# Designing a minibinder for a MerR family regulator

The target is a MerR family transcriptional regulator from Streptomyces.

Target sequence: MEELAGLAGITVRTLRFYRERKLIPPPRREGRIAWYDDHHLARLRTISALLERGHTLNGIAELAEAFDNGRDVGELLGLDAPTEEEPVRLTPEELAARFEGEVTPENLAAALDLGYLGTDGDEIVHISSRLLDVSSALVREGIPLAEVLAAGKQVREHADALAELFRSLVLRHAPEEDLQRLRPLARSVVEAELSLALDRHLRKQD

Starting binder sequence: SEEIEEARRLAEEASRGNSEALAQFLRLIRENPGADEETQIEFAEITLDGKDKRREHLKSRMEEVIAENQ

Predicted complex (target, then binder):
Amino acid sequence: MEELAGLAGITVRTLRFYRERKLIPPPRREGRIAWYDDHHLARLRTISALLERGHTLNGIAELAEAFDNGRDVGELLGLDAPTEEEPVRLTPEELAARFEGEVTPENLAAALDLGYLGTDGDEIVHISSRLLDVSSALVREGIPLAEVLAAGKQVREHADALAELFRSLVLRHAPEEDLQRLRPLARSVVEAELSLALDRHLRKQD
Amino acid sequence: SEEIEEARRLAEEASRGNSEALAQFLRLIRENPGADEETQIEFAEITLDGKDKRREHLKSRMEEVIAENQ
Repeated sequence: MEELAGLAGITVRTLRFYRERKLIPPPRREGRIAWYDDHHLARLRTISALLERGHTLNGIAELAEAFDNGRDVGELLGLDAPTEEEPVRLTPEELAARFEGEVTPENLAAALDLGYLGTDGDEIVHISSRLLDVSSALVREGIPLAEVLAAGKQVREHADALAELFRSLVLRHAPEEDLQRLRPLARSVVEAELSLALDRHLRKQD
Repeated sequence: SEEIEEARRLAEEASRGNSEALAQFLRLIRENPGADEETQIEFAEITLDGKDKRREHLKSRMEEVIAENQ
């Protein structure tokens, strides 16, 4: 670490902070020895250049996450990446009407932060028609949209952890191309466990 | 360079919701894996700027509607 920090023109403390923020990939390890290479140095120089140009560490971290985890840069931009979810196109007026005045600047920012919304020409694209439908149904039941979005953020965090668990488990035993074929099994396990958890939590509240 | 200028143009169109321009932008940066360090920094910056512009474009469109419905 000390030699790499020197070559990059940063302190060891700064380098350790970038590692903890996952701005650079982990070193290659051989036993207890950590090996850094020219790709780590190039990454550090890119980070320094982007900071000097006024970009934020949060923005740089999102870009680094996309590259390090094999995600397409298009996924970072939140558009046109194919998923199994069916997107839906709305006008801004239709989106606002769907939520009856609850699309405030704060709620719009929260939805954008979740990556739910993009644009295609003059239309807004929601990445998932069923998430849109469920969100509007919850609001019609009297739950404020801000609370629906806050709960959605927590659900997102759990779903990301479950997806990573599935990815890690499969890759220990099978090649990467098997991830898509085995995806229905992961879905089935999660659905069954959620059903059981709902039974445990909704049955008694004494 | 010519690639940087084209990337900048494509990212600007993509930030306005042009999905064809986004696809072309992604092909351009993907097809330049051997680009020098300066070019890779420029592509990274263009990507980050495009993300910010797209967010602001959508936000602006929705804020107009929010104001009209209040």

Every structure and outcome described here comes from computation, and none has been measured.

## The binder's second and third helices

What happens when the binder takes two substitutions, histidine 57 to tyrosine and lysine 59 to glutamate?

The pair is computed to be favorable and becomes the running best. His57 had no stable partner, whereas Tyr57 lies against target Thr119 and hydrogen-bonds to the backbone of target Gly121. Glu59 keeps lysine's contact with target Leu108 and adds Leu112. These gains may outweigh the hydrogen bonds lost by binder Gly17 and Arg54, though neither substitution can be credited alone.

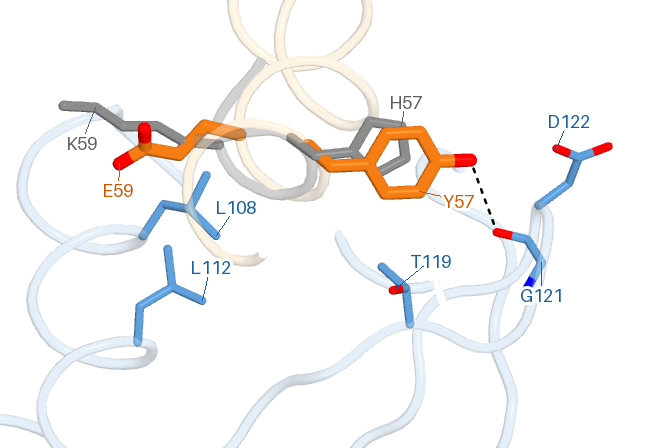
Histidine 57 to tyrosine and lysine 59 to glutamate, with old side chains gray, new ones orange, and target Leu108, Leu112, Thr119 and Gly121 blue. Each close-up shows one of several predicted models, with close polar atoms joined by dashes; the text goes by what most predictions agree on, which may be fewer bonds.

How does the binder respond to arginine 61 to tyrosine with isoleucine 66 to tyrosine?

This step is computed to be unfavorable and is dropped. Tyr61 preserves a hydrogen bond to the backbone of target Asp122, but loses arginine's packing against that residue and Pro92. Ile66 touched target Val103, Thr104 and Pro105, while Tyr66 reaches only Val103, suggesting that larger side chains need not cover these loops better.

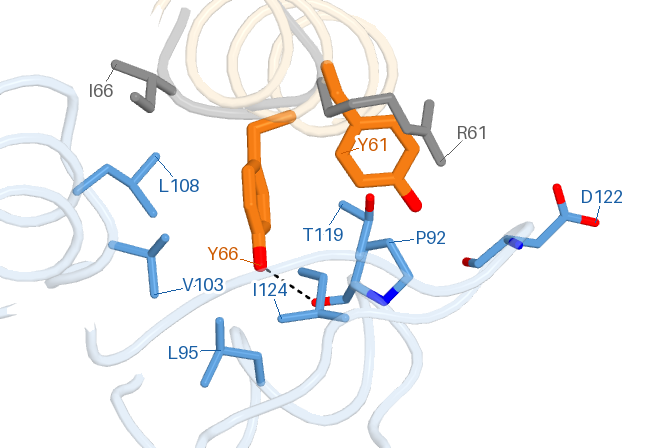
Arginine 61 to tyrosine and isoleucine 66 to tyrosine near target Pro92, Val103 and Asp122, with the old binder overlaid on the new pose.

What about leucine 26 to phenylalanine, lysine 51 to phenylalanine and arginine 55 to serine?

Together they are computed to be strongly unfavorable, so the running best stands. Binder Leu26 rested on target Val73 and Gly74, while binder Lys51 and Arg55 formed salt bridges with target Glu62 and Asp113, respectively. The variant cannot be placed reliably on the target. Removing both positive charges is a plausible cause, as is the added aromatic bulk.

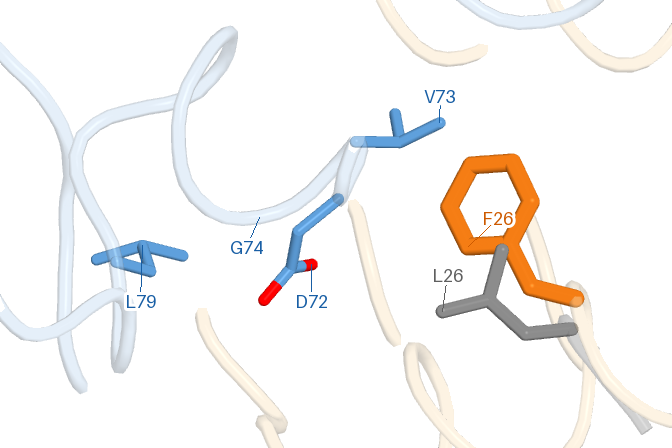
Leucine 26 to phenylalanine beside target Asp72, Val73, Gly74 and Leu79.

Does shortening an acid, glutamate 45 to aspartate, make a difference?

The substitution is computed to be about neutral and is not adopted at this step. Binder Asp45 gives up some packing against target His55, but still hydrogen-bonds to it and keeps the salt bridge with target Arg53. Either acid appears long enough to reach these partners.

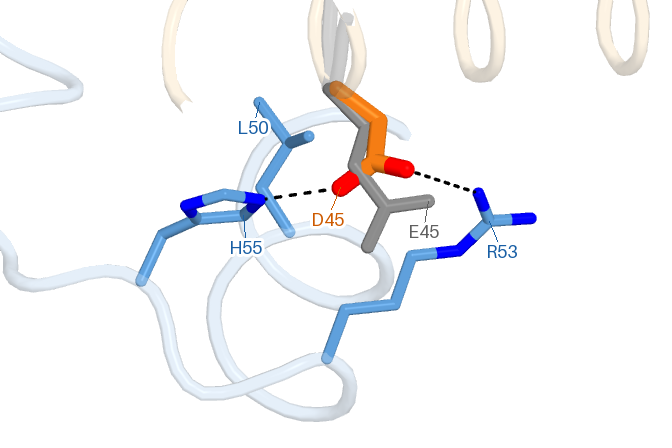
Glutamate 45 to aspartate with target Leu50, Arg53 and His55.

## Around target Ala49, Leu50 and Leu63

What comes of glutamate 37 to aspartate with alanine 44 to glycine?

The result is computed to be very unfavorable, and both are discarded. Binder Glu37 only grazed target Arg45, while binder Ala44 sat against target Leu50. No dependable arrangement of the complex emerges afterward. Glycine removes the contacting methyl group and tends to destabilize helices, but the aspartate may also contribute.

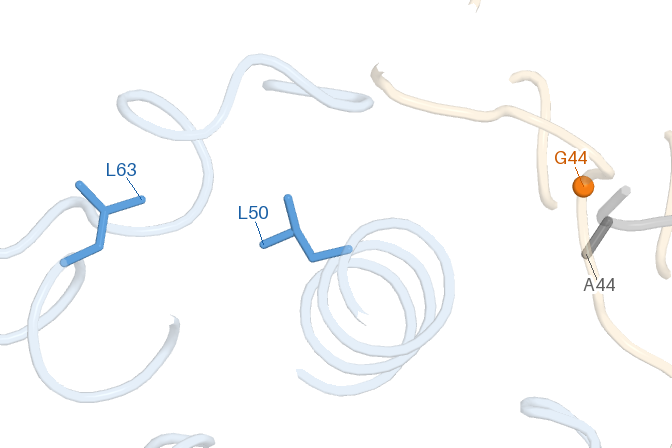
Alanine 44 to glycine facing target Leu50 and Leu63.

How do isoleucine 41 to glutamate, lysine 51 to phenylalanine and arginine 55 to phenylalanine fare?

They are computed to be strongly unfavorable and go no further. Binder Ile41 covered target Thr46 and Ala49, a patch that seems ill suited to a charge. The other substitutions again remove the partners of target Glu62 and Asp113. With the variant's position on the target uncertain, these explanations remain inferences.

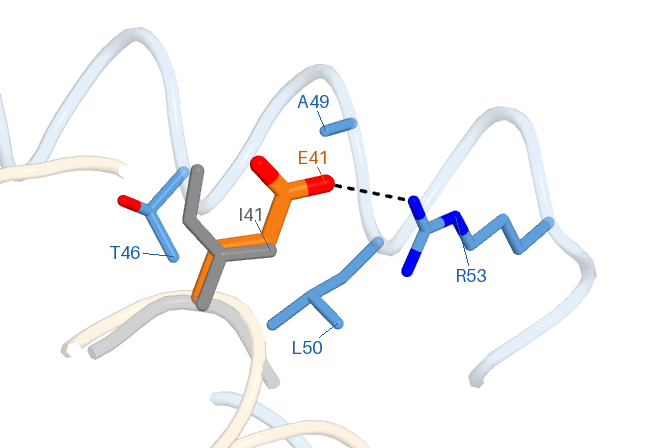
Isoleucine 41 to glutamate near target Thr46, Ala49, Leu50 and Arg53.

What if alanine 44 to valine accompanies tyrosine 57 to leucine?

The combination is computed to be unfavorable, leaving the running best unchanged. Binder Val44 keeps target Leu50 and also reaches Leu63. Binder Leu57, however, loses tyrosine's contacts with target Thr119 and Gly121, and the binder's second helix loses packing against target Leu77. These losses may mask any benefit from valine.

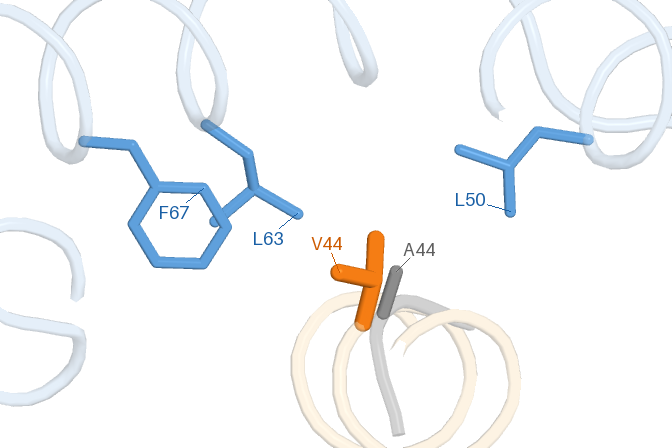
Alanine 44 to valine among target Leu50, Leu63 and Phe67.

What is the effect of leucine 48 to glutamate alone?

It is computed to be highly unfavorable and is rejected. Binder Leu48 nestled among target Leu50, His55, Gly59 and Leu63, and with glutamate there the binder has no convincing placement. The likely reason is the cost of stripping water from a charged group to fit it into a mostly nonpolar pocket.

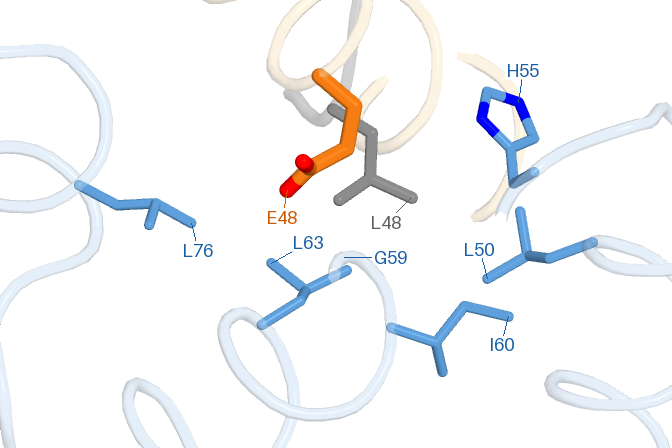
Leucine 48 to glutamate, overlaid on the earlier design's pose, amid target Leu50, His55, Gly59 and Leu63.

## The edges and middle of the interface

Where do leucine 26 to alanine, glutamate 37 to leucine and glycine 50 to alanine lead?

This step is computed to be favorable, and all three enter the running best. Ala26 only brushes target Val73 and Gly74, where leucine had packed. In exchange, Leu37 settles against target Ala42 and Arg45, and Ala50 firms up a faint contact with target Leu77. Binder Gly17 also regains its backbone hydrogen bond with target Gly121. Replacing glycine may steady the third helix too, but the individual contributions are unresolved.

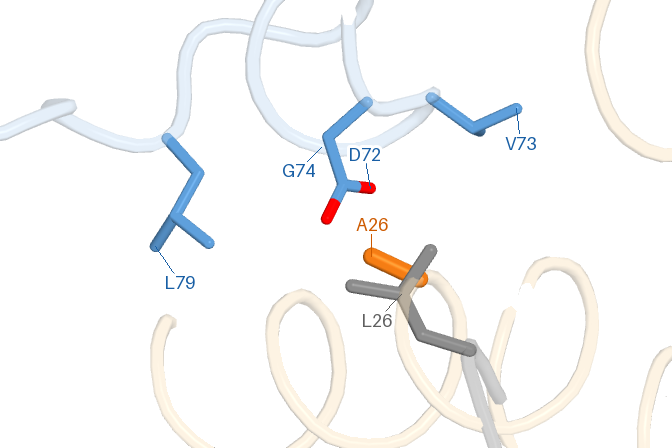
Leucine 26 to alanine opposite target Asp72, Val73, Gly74 and Leu79.

What does isoleucine 66 to tryptophan do near the binder's end?

The substitution is computed to be strongly unfavorable, so isoleucine stays. Trp66 still touches target Thr104 and Pro105, but trades packing on Val103 for a hydrogen bond to its backbone. Farther away, binder Ala23 and Thr47 lose target Leu79 and Leu77, respectively. The bulky ring may disturb the wider fit, although these changes hardly explain so large an effect.

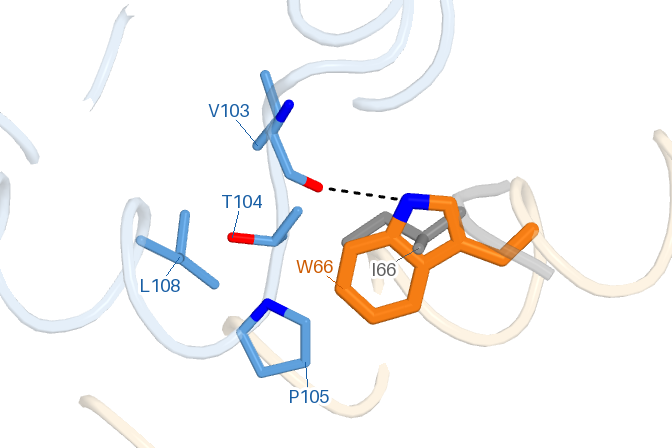
Isoleucine 66 to tryptophan beside target Val103, Thr104, Pro105 and Leu108.

How does leucine 48 to alanine compare with the running best?

It is computed to be unfavorable and is set aside. Binder Ala48 holds none of leucine's contacts with target Leu50, His55, Gly59 and Leu63. Being nonpolar is apparently insufficient here, as the side chain must also extend into the pocket.

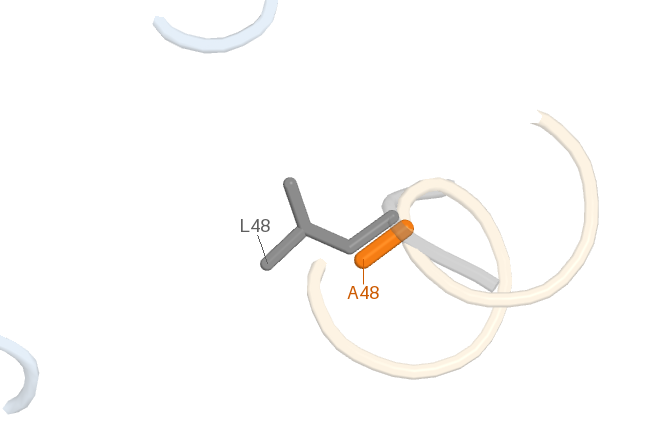
Leucine 48 to alanine, with the old binder overlaid on the new pose and no target residue near enough to draw.

What follows from arginine 30 to serine, arginine 55 to alanine and glutamate 59 to isoleucine?

The trio is computed to be very unfavorable and is not kept. Ser30 loses the salt bridge to target Asp72, and Ala55 loses the one to target Asp113 while only skimming Leu112. Ile59 retains target Leu108 but exchanges Leu112 for Pro105. Binder Tyr57 also lets go of target Thr119 and Gly121. The missing charge pairs probably matter, though neither is tested separately.

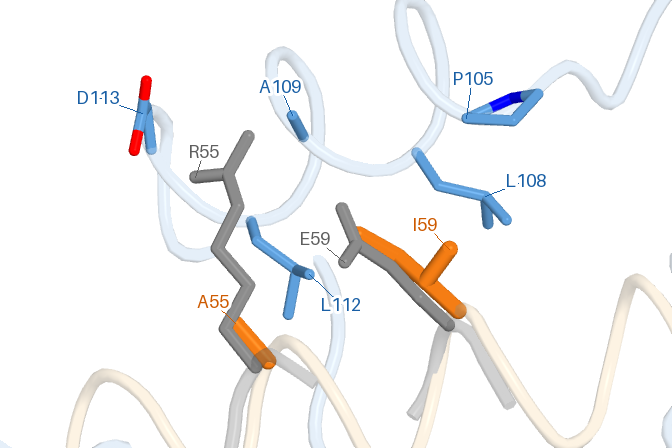
Arginine 55 to alanine and glutamate 59 to isoleucine near target Pro105, Leu108, Leu112 and Asp113.

And threonine 47 to tyrosine?

This step is computed to be unfavorable, and threonine remains. Binder Thr47 fitted against target Leu63, Val73 and Leu77. Tyr47 instead meets target Leu77 and Leu79, the binder shifts, and its Leu22 loses those same leucines. The ring seems too large for the space threonine occupied.

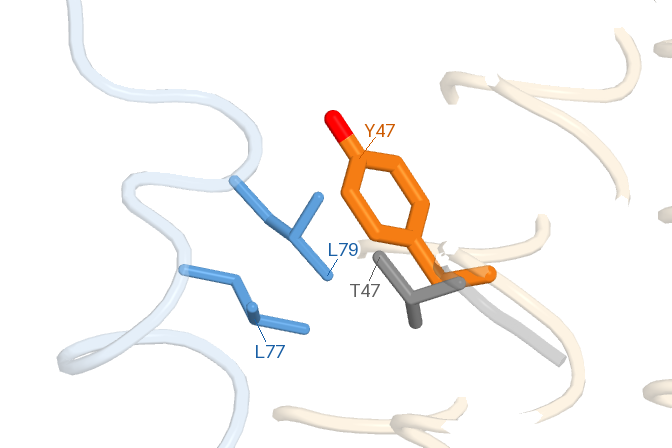
Threonine 47 to tyrosine by target Leu77 and Leu79, with the old binder superimposed on the new pose.

## The target's strands and nearby loops

What happens when glutamate 45 to aspartate is paired with arginine 61 to leucine?

The pair is computed to be favorable and gives a new running best. Asp45 maintains the salt bridge to target Arg53 and the hydrogen bond to His55. Leu61 gives up target Pro92 and the hydrogen bond to Asp122, but packs against Asp122 and Ile124. Since aspartate alone was neutral in an earlier design, leucine's nonpolar contact with the strand is the likelier source of the gain.

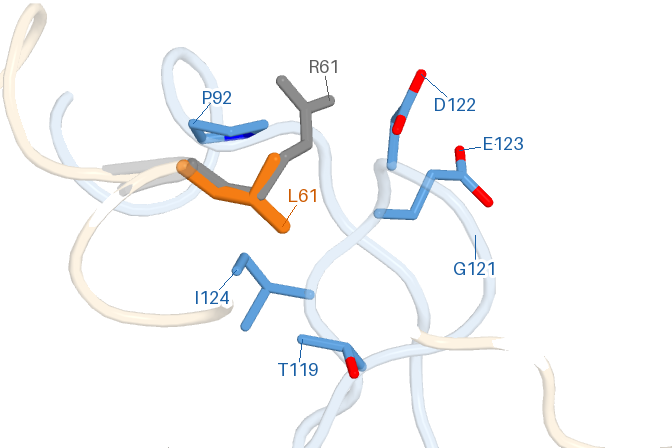
Arginine 61 to leucine near target Pro92, Asp122 and Ile124.

How does isoleucine 66 to tryptophan behave in this updated binder?

It is again computed to be unfavorable, though less severely, and is left out. Trp66 now keeps all of isoleucine's partners, adds target Leu108 and hydrogen-bonds to the backbone of target Val103. Yet binder Arg55 loses its salt bridge with target Asp113, and binder Thr47 loses target Val73. The local gains may come at the expense of the fit elsewhere.

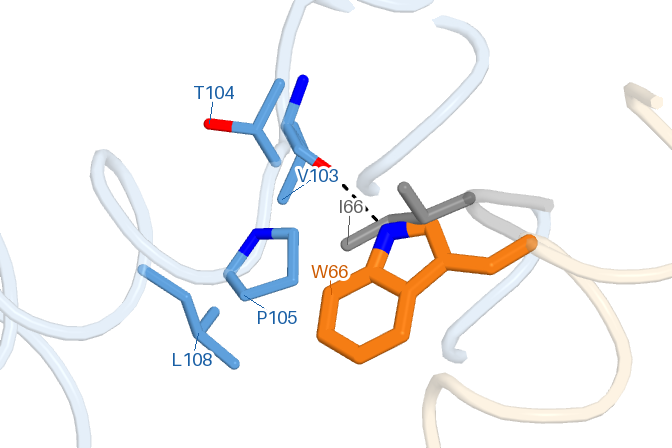
Isoleucine 66 to tryptophan with target Val103, Thr104, Pro105 and Leu108.

What does serine 19 to asparagine change in the binder's second helix?

The substitution is computed to be favorable and joins the running best. Ser19 hydrogen-bonded to target Asp120. Asn19 lies against target Asp120 and Leu79 and bonds to the backbone of target Thr119. Its longer polar side chain appears to span two separate stretches of the target chain.

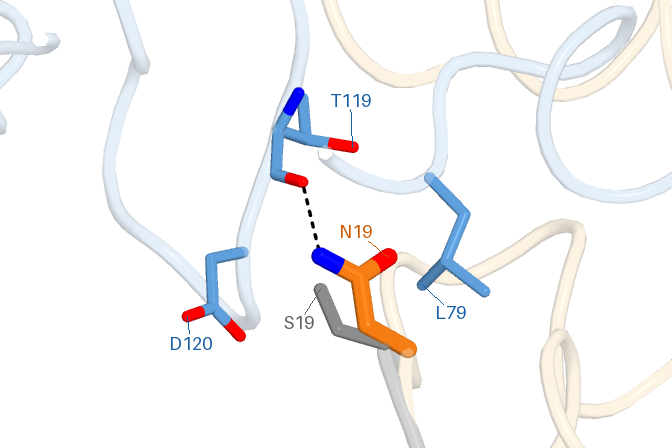
Serine 19 to asparagine beside target Leu79, Thr119 and Asp120.

## The target's helices along the binder's third helix

How do leucine 48 to isoleucine and arginine 55 to methionine work out?

Together they are computed to be unfavorable, and neither is carried forward. Ile48 keeps target His55, Ile60 and Leu63 but misses Leu50 and Gly59. Met55 still rests on target Leu112 but cannot form a salt bridge with Asp113. Altered branching, lost charge or both could be responsible.

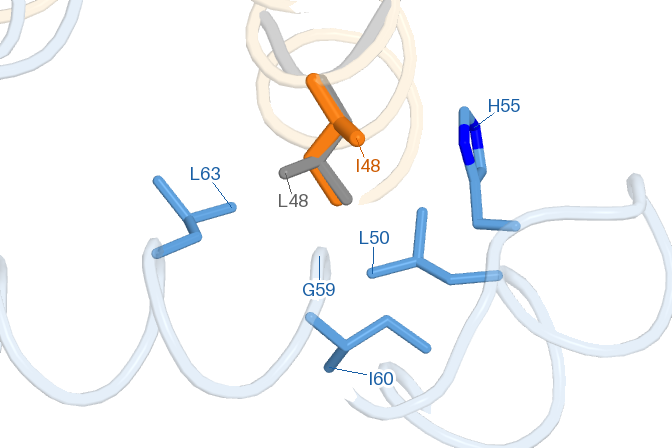
Leucine 48 to isoleucine among target Leu50, His55, Gly59, Ile60 and Leu63.

What results from isoleucine 41 to glutamine?

This step is computed to be roughly neutral, so the running best keeps isoleucine. Binder Gln41 contacts target Thr46 and Ala49 just as Ile41 did, suggesting that an uncharged polar side chain can supply comparable packing.

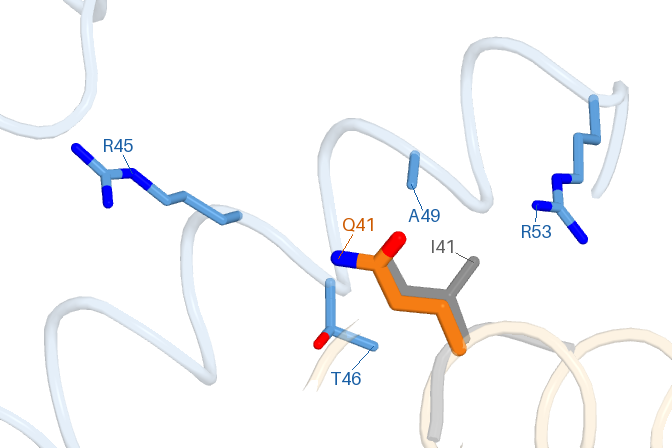
Isoleucine 41 to glutamine near target Arg45, Thr46, Ala49 and Arg53.

## The whole interface

The overall best design is the one reached with serine 19 to asparagine, and it is computed to be far more favorable than the start. It carries Asn19, Ala26, Leu37, Asp45, Ala50, Tyr57, Glu59 and Leu61, and its interface is predicted with confidence.

Final binder sequence: SEEIEEARRLAEEASRGNNEALAQFARLIRENPGADLETQIEFADITLDAKDKRREYLESLMEEVIAENQ

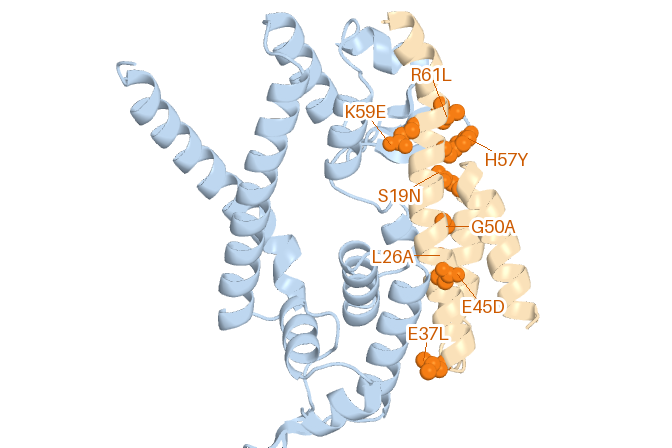
The final complex, with the target pale blue, the binder pale orange and side chains that differ from the start as orange spheres.

What does this target want from a binder?

The predictions favor a long helix with well-fitted nonpolar side chains. Single substitutions make the clearest cases: leucine at binder position 48 for the pocket around target Leu50 and Leu63, compact threonine at 47, and isoleucine at 66 against target Val103 to Pro105. Binder Leu58 and Met62 pack broadly around target Leu108 and Ile124, though neither is varied. Leucines at 37 and 61 and alanine at 50 are supported as parts of combined steps.

Among polar groups, the predictions favor binder Asn19 and, less certainly, Tyr57, which both hydrogen-bond to the target backbone around Thr119 to Gly121. Either acid at binder position 45 suits target Arg53. Binder Arg30, Lys51 and Arg55 seem worth keeping opposite target Asp72, Glu62 and Asp113, since every combination removing any of them is computed to be unfavorable.

The predictions argue against an acidic or tiny side chain at binder position 48 and large aromatic rings at 47 or 66. Glutamate at 41 and glycine at 44 also look risky, although each appears only alongside other substitutions.